User: An isoleucine on a strand of eukaryotic translation initiation factor 5A lies amid the site covered by a 63-residue minibinder. How does the binder sit against it?

The target sequence is: MSLSIPKQASAFRKGGFIVLKGRPCKIVGMSTHKTGKHGHAKVTFTGIDIFTGNKIEEAISSTHNLEEPYVNRNEYALLSINDDGFISLISDAGETKEDLKLPANELGEKIKAAIDEGKELLAVVTSSMGEEQITDFKEDK

The starting binder is: MSDLFFFLRILFEKQKAARQGRATPEFREEQLRRLRPKERRARRNPKLGRRFESAVFIVRAAR

Predicted structure:
Amino acid sequence: MSLSIPKQASAFRKGGFIVLKGRPCKIVGMSTHKTGKHGHAKVTFTGIDIFTGNKIEEAISSTHNLEEPYVNRNEYALLSINDDGFISLISDAGETKEDLKLPANELGEKIKAAIDEGKELLAVVTSSMGEEQITDFKEDK
Amino acid sequence: MSDLFFFLRILFEKQKAARQGRATPEFREEQLRRLRPKERRARRNPKLGRRFESAVFIVRAAR
């Protein structure tokens, strides 16, 4: 089973996903520089770690490979935030999920506020490279 | 609470009970009884009906 696939640096585009320093990242910036008179171009990638939000930069020759991670995003109805901090989720296909906690960050605060307002939410669960977290939400209308 | 989220909560309770070994015939019958009134409303609303039919099918098919 493959968690990522190698691609030439020149094949990546902003908005895509890339492994930088071992982390799955969304590409938010790219720049190309020529190194020396006869050297290959280098590409500097700026990415945001899709789970931690940390900014990561890495430079590589435009002809070398980097990894494109498989990123899976699924939507679940958010039914409740339990007393132990875990959340009760269920998909339209009936698959239940109870092994995630609300993020301890600004997103988690927004989700809690929306629930307190009586809104019905879909949680966006992202999984990549063995990690899994709620990364977004939207109101189910 | 919307009808869809009501169905999804019932489905969640059923699936959780099954994982925990608590899915008795009496529990299953109670879940179907709670769904019955909303089933009629869902048949009259095409937007709701597809998601509702999926949820009811799963509840009725479970053992």
């Amino acid at each position: 089973m493959s968690l990522s696939i190698p691609k030439q640096a020149s094949a990546f585009r902003k908005g895509g996903f890339i492994v930088l320093k071992g982390r799955p990242c969304k590409i938010v910036g790219m720049s190309t520089h020529k190194t020396g008179k006869h050297g290959h171009a280098k590409v500097t990638f700026t990415g945001i770690d899709i789970f931690t939000g940390n900014k990561i930069e890495e430079a590589i020759s435009s002809t070398h490979n980097l990894e494109e991670p498989y990123v899976n995003r699924n939507e679940y109805a958010l039914l409740s935030i339990n007393d132990d901090g875990f959340i009760s989720l269920i998909s339209d296909a009936g698959e239940t999920k109870e092994d995630l906690k609300l993020p301890a960050n600004e997103l988690g605060e927004k989700i809690k506020a929306a629930i307190d307002e009586g809104k019905e939410l879909l949680a966006v669960v992202t999984s990549s490279m063995g990690e899994e977290q709620i990364t977004d939400f939207k109101e189910d209308k | 609470m919307s009808d869809l989220f009501f169905f999804l909560r019932i489905l969640f309770e059923k699936q959780k009970a099954a994982r925990q070994g608590r899915a008795t015939p009496e529990f299953r019958e109670e879940q179907l009884r709670r769904l019955r009134p909303k089933e009629r409303r869902a048949r009259r609303n095409p937007k709701l009906g597809r998601r509702f039919e999926s949820a009811v099918f799963i509840v009725r098919a479970a053992r």

Expert: All the structures and binding effects described here are computed predictions, not measurements. That isoleucine is the target's Ile90, and the binder's first helix covers it with Leu8, Leu11 and Phe12. Binder Phe5 and Arg9 rest against target Leu79, with Arg9 also hydrogen bonding to its backbone. At one end of the site, binder Ser2 hydrogen bonds to target Glu120, and at the other, binder Lys16 and Arg19 form salt bridges with target Glu98. This design is our first reference, and any variant that outranks the reference replaces it.

User: How does predicted binding shift, if at all, with F5Y?

Expert: It shifts downward, so the reference stays. Binder Phe5, early in the first helix, nestles against target Ala77, Leu79, Glu120 and Asp140. The tyrosine variant has no reliably modelled position on the target. The added hydroxyl may be hard to accommodate there, though no new contacts are available to confirm that.

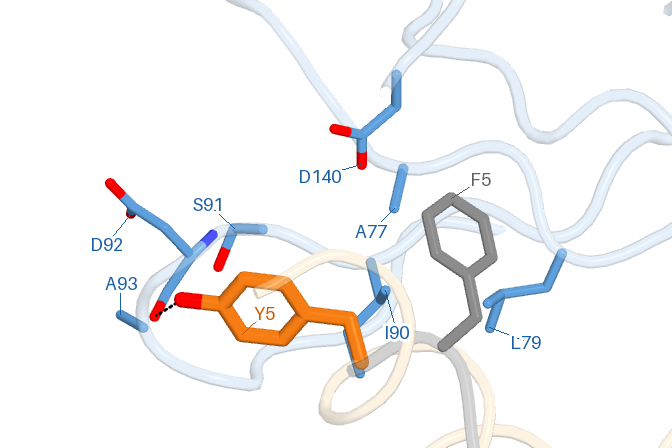
F5Y is shown with the old side chain in gray, the new one in orange, and target residues including Ala77, Leu79 and Asp140 in blue. Throughout, dashed lines are the polar contacts of just the one model drawn; only those that persist from model to model count as bonds in the text.

User: Does L8F weaken or strengthen modelled binding?

Expert: It is predicted to weaken it, and Leu8 stays. This first-helix leucine leans on target Ile90, whereas the phenylalanine variant cannot be placed with confidence. Both side chains are hydrophobic, so the ring's bulk or shape may be the difficulty in this particular design.

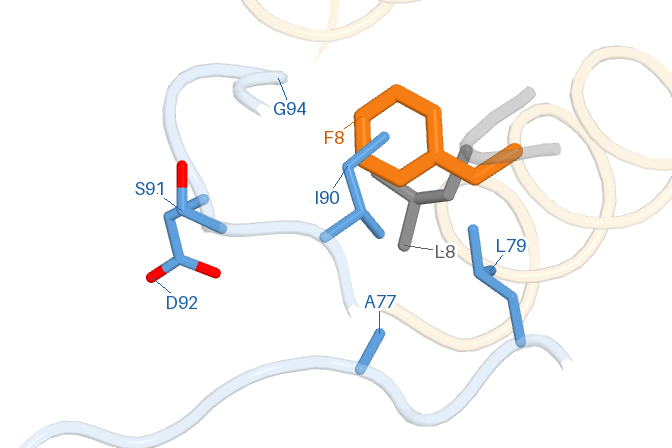
L8F is shown near target Ala77, Leu79, Ile90 and Asp92.

User: Would F12R be expected to strengthen the binder's grip?

Expert: No, it weakens the predicted grip and is dropped. Binder Phe12, midway along the first helix, spreads over target Leu79, Ser88, Ile90, Thr96 and Glu98. With arginine, the bound arrangement is uncertain. A flexible, charged chain probably covers this largely uncharged strand surface less well than an aromatic ring.

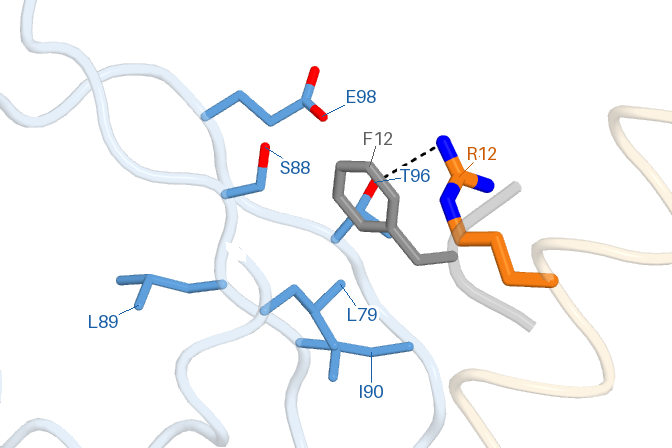
F12R is shown among target Leu79, Ser88, Ile90, Thr96 and Glu98.

User: Which way, if any, does L11M move computed binding?

Expert: Computed binding moves downward, leaving the reference unchanged. Binder Leu11 lies against target Ile90, and the methionine variant yields no dependable complex. The contacts do not explain why so conservative an edit fares worse.

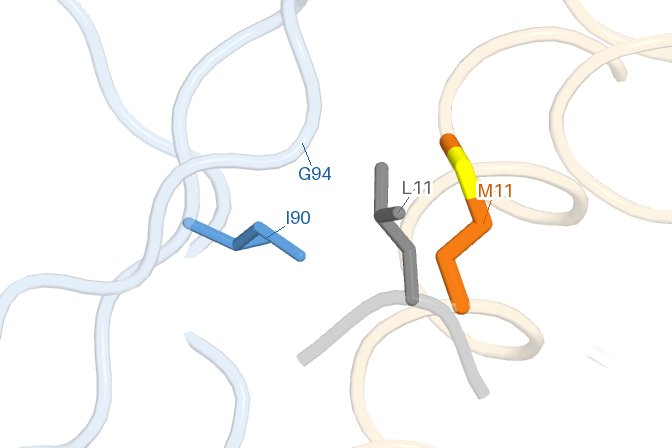
L11M is shown beside target Ile90 and Gly94.

User: Does F5K weaken or strengthen predicted binding?

Expert: It weakens it in the predictions, so Phe5 remains. The lysine variant has no convincing placement. Although target Glu120 and Asp140 offer negative charges nearby, an amine seemingly cannot make up for losing the ring against target Ala77 and Leu79.

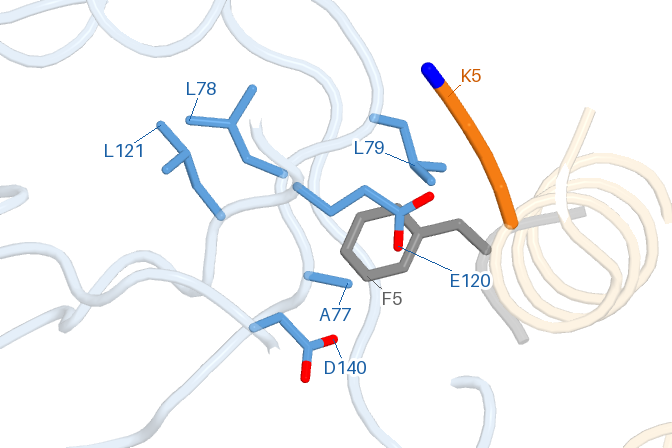
F5K is shown with target Ala77, Leu79, Glu120 and Asp140.

User: Would L4R strengthen the modelled grip?

Expert: Yes, the modelled grip becomes far stronger, and this variant is the new reference. Binder Leu4, near the start of the first helix, only grazes target Asp140. Arg4 forms salt bridges with both Asp92 and Asp140 of the target, while binder Arg51 loses its bridge to Asp140. The gain plausibly comes from putting a long, positive hydrogen bond donor between two carboxylates.

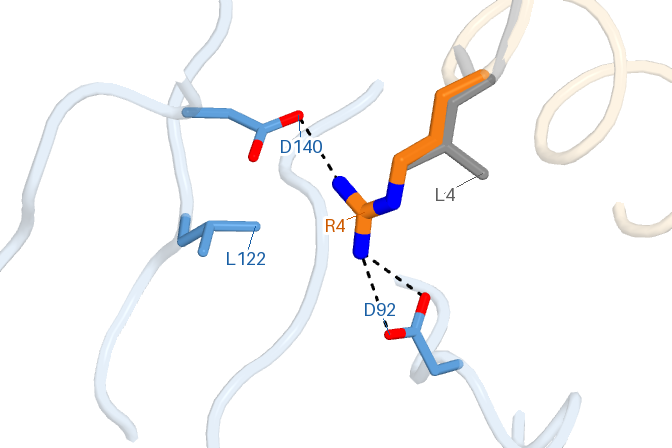
L4R is shown with target Asp92, Leu122 and Asp140.

User: Can you tell me whether predicted binding shifts with R51L?

Expert: It shifts upward, so R51L joins L4R in the reference. With Arg4 present, binder Arg51 on the third helix has no lasting contact with the target, and neither does the leucine replacing it. The contacts therefore leave the gain unexplained. One possibility is that it removes a redundant positive charge near Arg4.

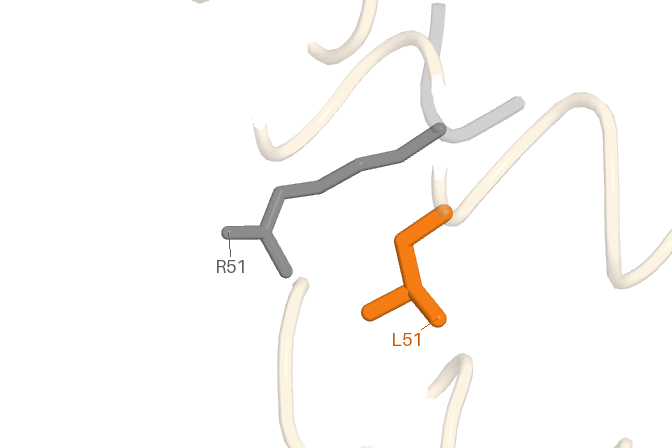
R51L is shown with no target residue close enough to be drawn.

User: Does R4N weaken or strengthen computed binding?

Expert: It greatly weakens computed binding, and Arg4 is kept. Arginine bridges target Asp92 and Asp140, while the asparagine variant cannot be positioned reliably. Asparagine can donate hydrogen bonds, but it is neutral and may be too short to engage both acids.

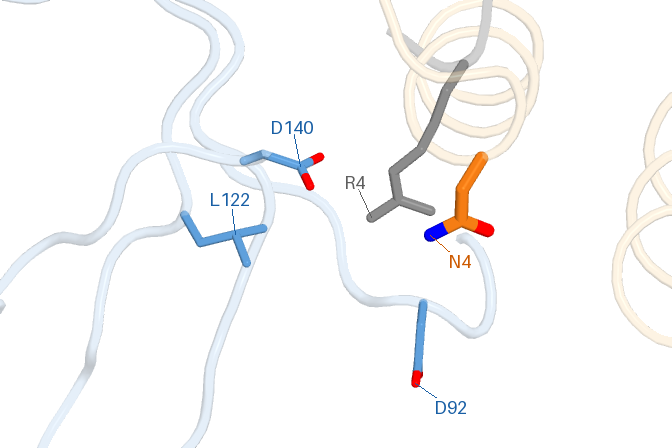
R4N is shown with target Asp92, Leu122 and Asp140.

User: Would K16A tighten the predicted hold on the target?

Expert: No, predicted binding stays roughly where it was, and the reference keeps Lys16. This first-helix lysine lies along target Glu98 and forms a salt bridge with it, while alanine makes no persistent contact. The bridge appears dispensable, perhaps because binder Arg19 also pairs with Glu98.

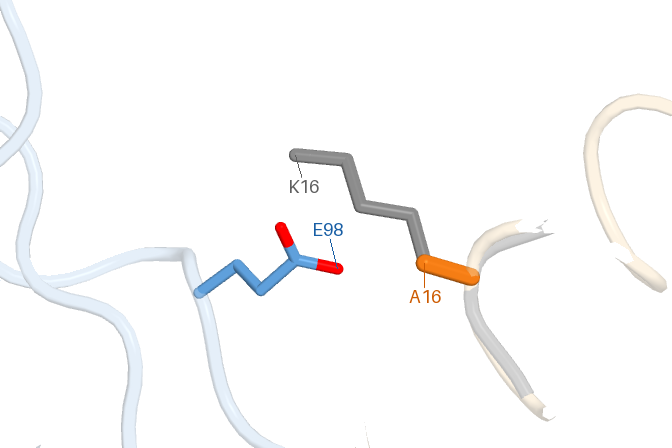
K16A is shown beside target Glu98.

User: How does modelled binding shift, if at all, with L11A/F57E?

Expert: Modelled binding rises, and both edits enter the reference alongside L4R/R51L. Binder Leu11 by now only brushes target Ile90, as does Ala11. On the third helix, neither Phe57 nor Glu57 keeps steady contact with the target. Elsewhere, binder Leu51 settles against target Asp92, and binder Lys16 stops packing against target Glu98 but retains the salt bridge. These small changes offer no clear explanation, and neither edit can be credited alone.

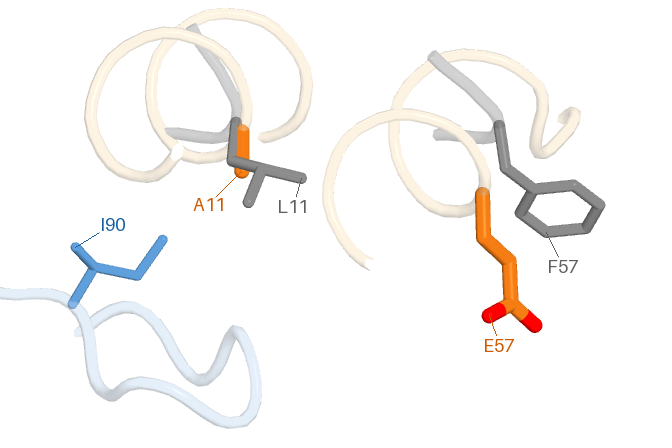
L11A/F57E is shown with target Ile90.

User: Does S2A/F12W weaken or strengthen predicted binding?

Expert: The pair is predicted to weaken it, so neither edit is kept. Binder Ser2, in the opening loop, has hydrogen bonds to target Glu120, including a backbone one, while Ala2 hardly reaches that residue. Trp12 retains Phe12's packing with target Leu79, Ser88, Thr96 and Glu98 and adds a hydrogen bond to Glu98, but loses Leu89 and Ile90.

Binder Arg4 and Phe5 gain contact with target Leu122 and Leu121, respectively, and binder Lys16 loses its salt bridge. The cost could come from the lost serine bonds, the larger ring or both.

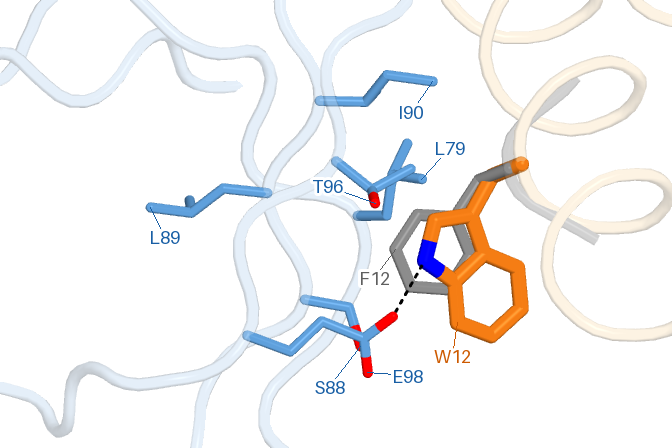
F12W is shown among target Leu79, Ser88, Ile90, Thr96 and Glu98.

User: Would S54D strengthen the computed grip?

Expert: No, computed binding is about the same, so Ser54 stays. Serine and aspartate at this third-helix position both just skim target Asp92. The added negative charge is probably too peripheral to matter much.

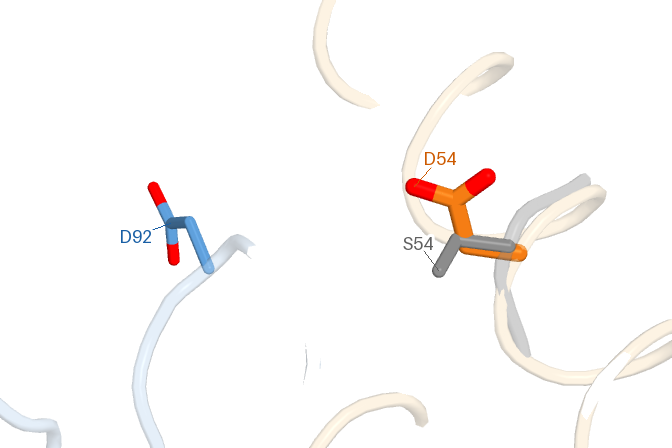
S54D is shown near target Asp92.

User: What shift, if any, is expected with R4P?

Expert: Binding is expected to shift downward, and the reference stands. Binder Arg4 bridges target Asp92 and Asp140 and also rests against Asp140, whereas Pro4 maintains no target contact. Proline has neither a charge nor a hydrogen bond donor to offer, which likely accounts for the loss.

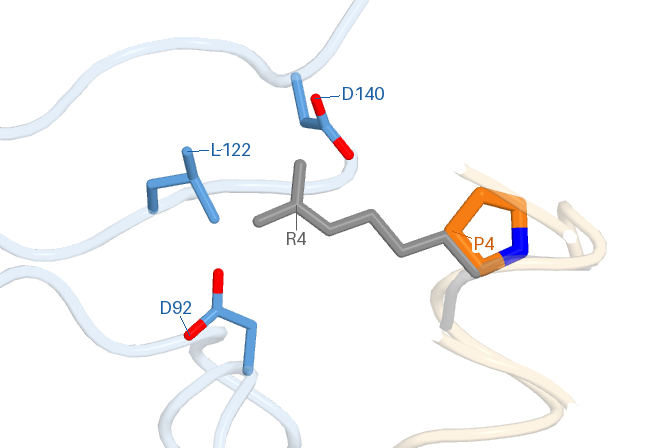
R4P is shown with target Asp92, Leu122 and Asp140.

User: Does L8F/Q15R weaken or strengthen modelled binding?

Expert: Neither; modelled binding is steady, and the pair is not carried forward. Where binder Leu8 meets target Ile90, Phe8 also reaches Ala77 and Asp92. Farther along the helix, Arg15 preserves Gln15's hydrogen bond to the backbone of target Gly94 and its contact with Thr96, and adds packing against Gly94.

Those gains may be offset elsewhere: binder Arg4 loses its bridge to target Asp92 and its packing against Asp140, and binder Lys16 loses its bridge to target Glu98. L8F alone ranks worse in the starting design, but the reference has since changed, so the difference cannot be assigned to Q15R.

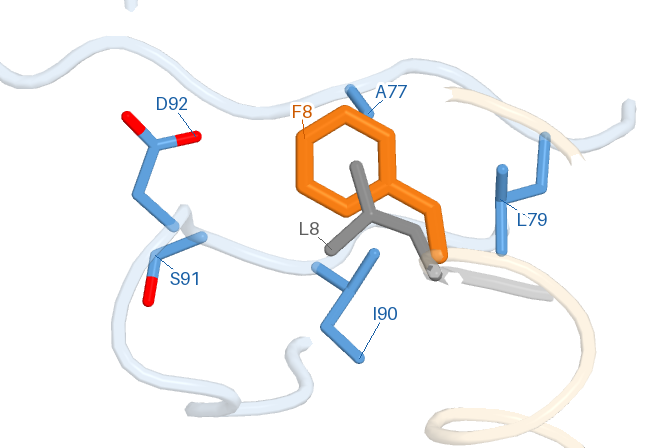
L8F is shown with target Ala77, Leu79, Ile90 and Asp92.

User: Would R4E strengthen the predicted grip?

Expert: No, it weakens the predicted grip, so Arg4 remains. The salt bridges to target Asp92 and Asp140 disappear, and binder Glu4 puts a negative charge close to Asp140. Attraction presumably gives way to repulsion.

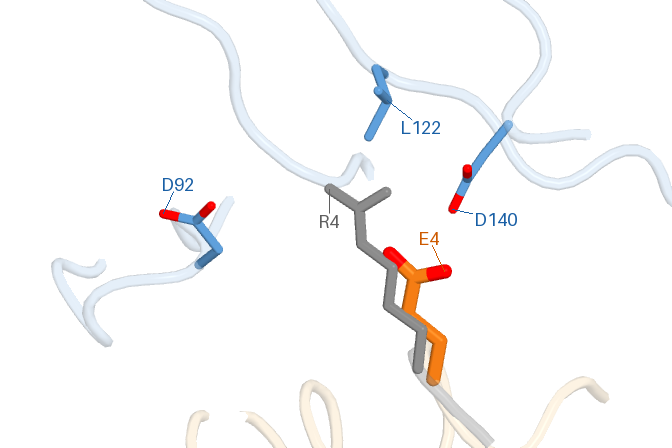
R4E is shown with target Asp92, Leu122 and Asp140.

User: How does computed binding shift, if at all, with R4H?

Expert: It doesn't shift appreciably in the predictions, and the reference keeps arginine. Binder His4 replaces the salt bridges with hydrogen bonds to the same target residues, Asp92 and Asp140, while binder Lys16 loses its bridge to target Glu98. This suggests that engaging both acids matters more than carrying a full positive charge.

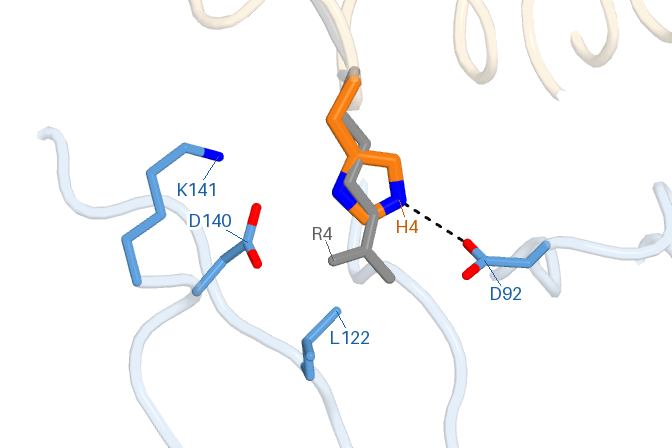
R4H is shown with target Asp92, Leu122, Asp140 and Lys141.

User: Does F12Y weaken or strengthen predicted binding?

Expert: Neither; predicted binding holds level, and Phe12 stays. Binder Tyr12 still covers target Leu79, Ser88, Thr96 and Glu98, and adds hydrogen bonds to Ser88 and Glu98. It gives up phenylalanine's contacts with target Leu89 and Ile90, and binder Lys16 loses its salt bridge. The gains and losses appear to balance.

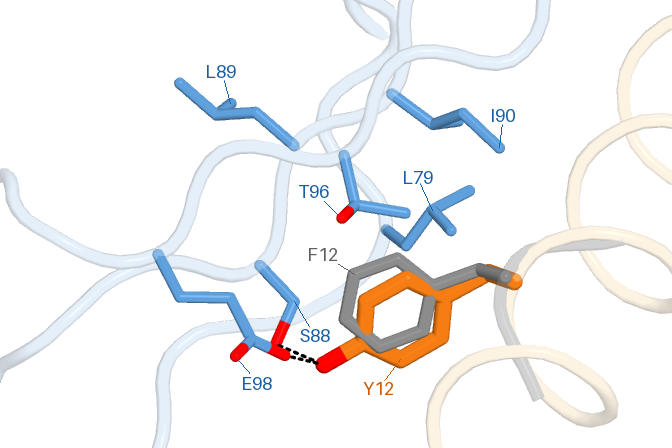
F12Y is shown among target Leu79, Ser88, Ile90, Thr96 and Glu98.

User: Which design ranks highest overall?

Expert: The reference carrying L4R/L11A/R51L/F57E does. It is predicted to bind far better than the starting design, and its interface is modelled with confidence.

Its sequence is: MSDRFFFLRIAFEKQKAARQGRATPEFREEQLRRLRPKERRARRNPKLGRLFESAVEIVRAAR

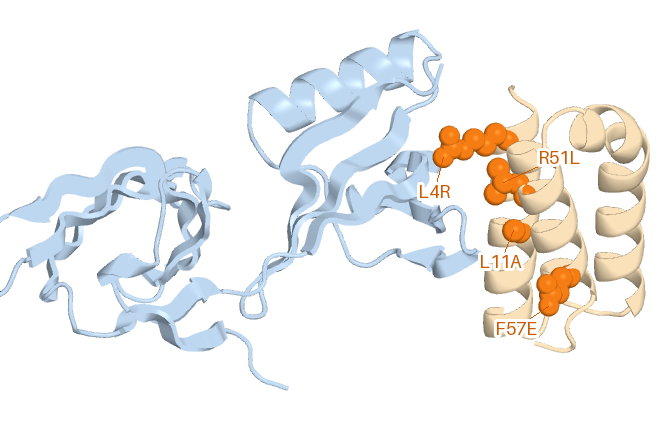
The whole complex is shown with the target in pale blue, the binder in pale orange, and the L4R/L11A/R51L/F57E side chains as orange spheres.

User: What does this target want from a binder?

Expert: The predictions favor a helix that lays hydrophobic side chains across target Leu79 and Ile90 and meets the surrounding acids with hydrogen bond donors. At binder position 4, they favor a side chain that engages both target Asp92 and Asp140. Arginine does so and histidine ranks about equally, while leucine, asparagine, proline and glutamate all fall behind.

Binder position 5 favors phenylalanine over tyrosine or lysine. Position 12 suits phenylalanine or tyrosine rather than arginine, with tryptophan ranking lower in a variant that also loses Ser2. Leucine is the safer choice at position 8. Binder Ser2, Arg9, Gln15 and Arg19 supply polar contacts, though no variant isolates their contributions.

There is more freedom at binder positions 16 and 54, where alanine and aspartate, respectively, change little. Once Arg4 is present, leucine is preferred to arginine at position 51, and Ala11 with Glu57 is favored as a pair, whereas Met11 ranks below the starting leucine. Above all, the predictions argue against putting a positive charge in place of either contacting phenylalanine, or leaving the target's two aspartates without a partner at position 4.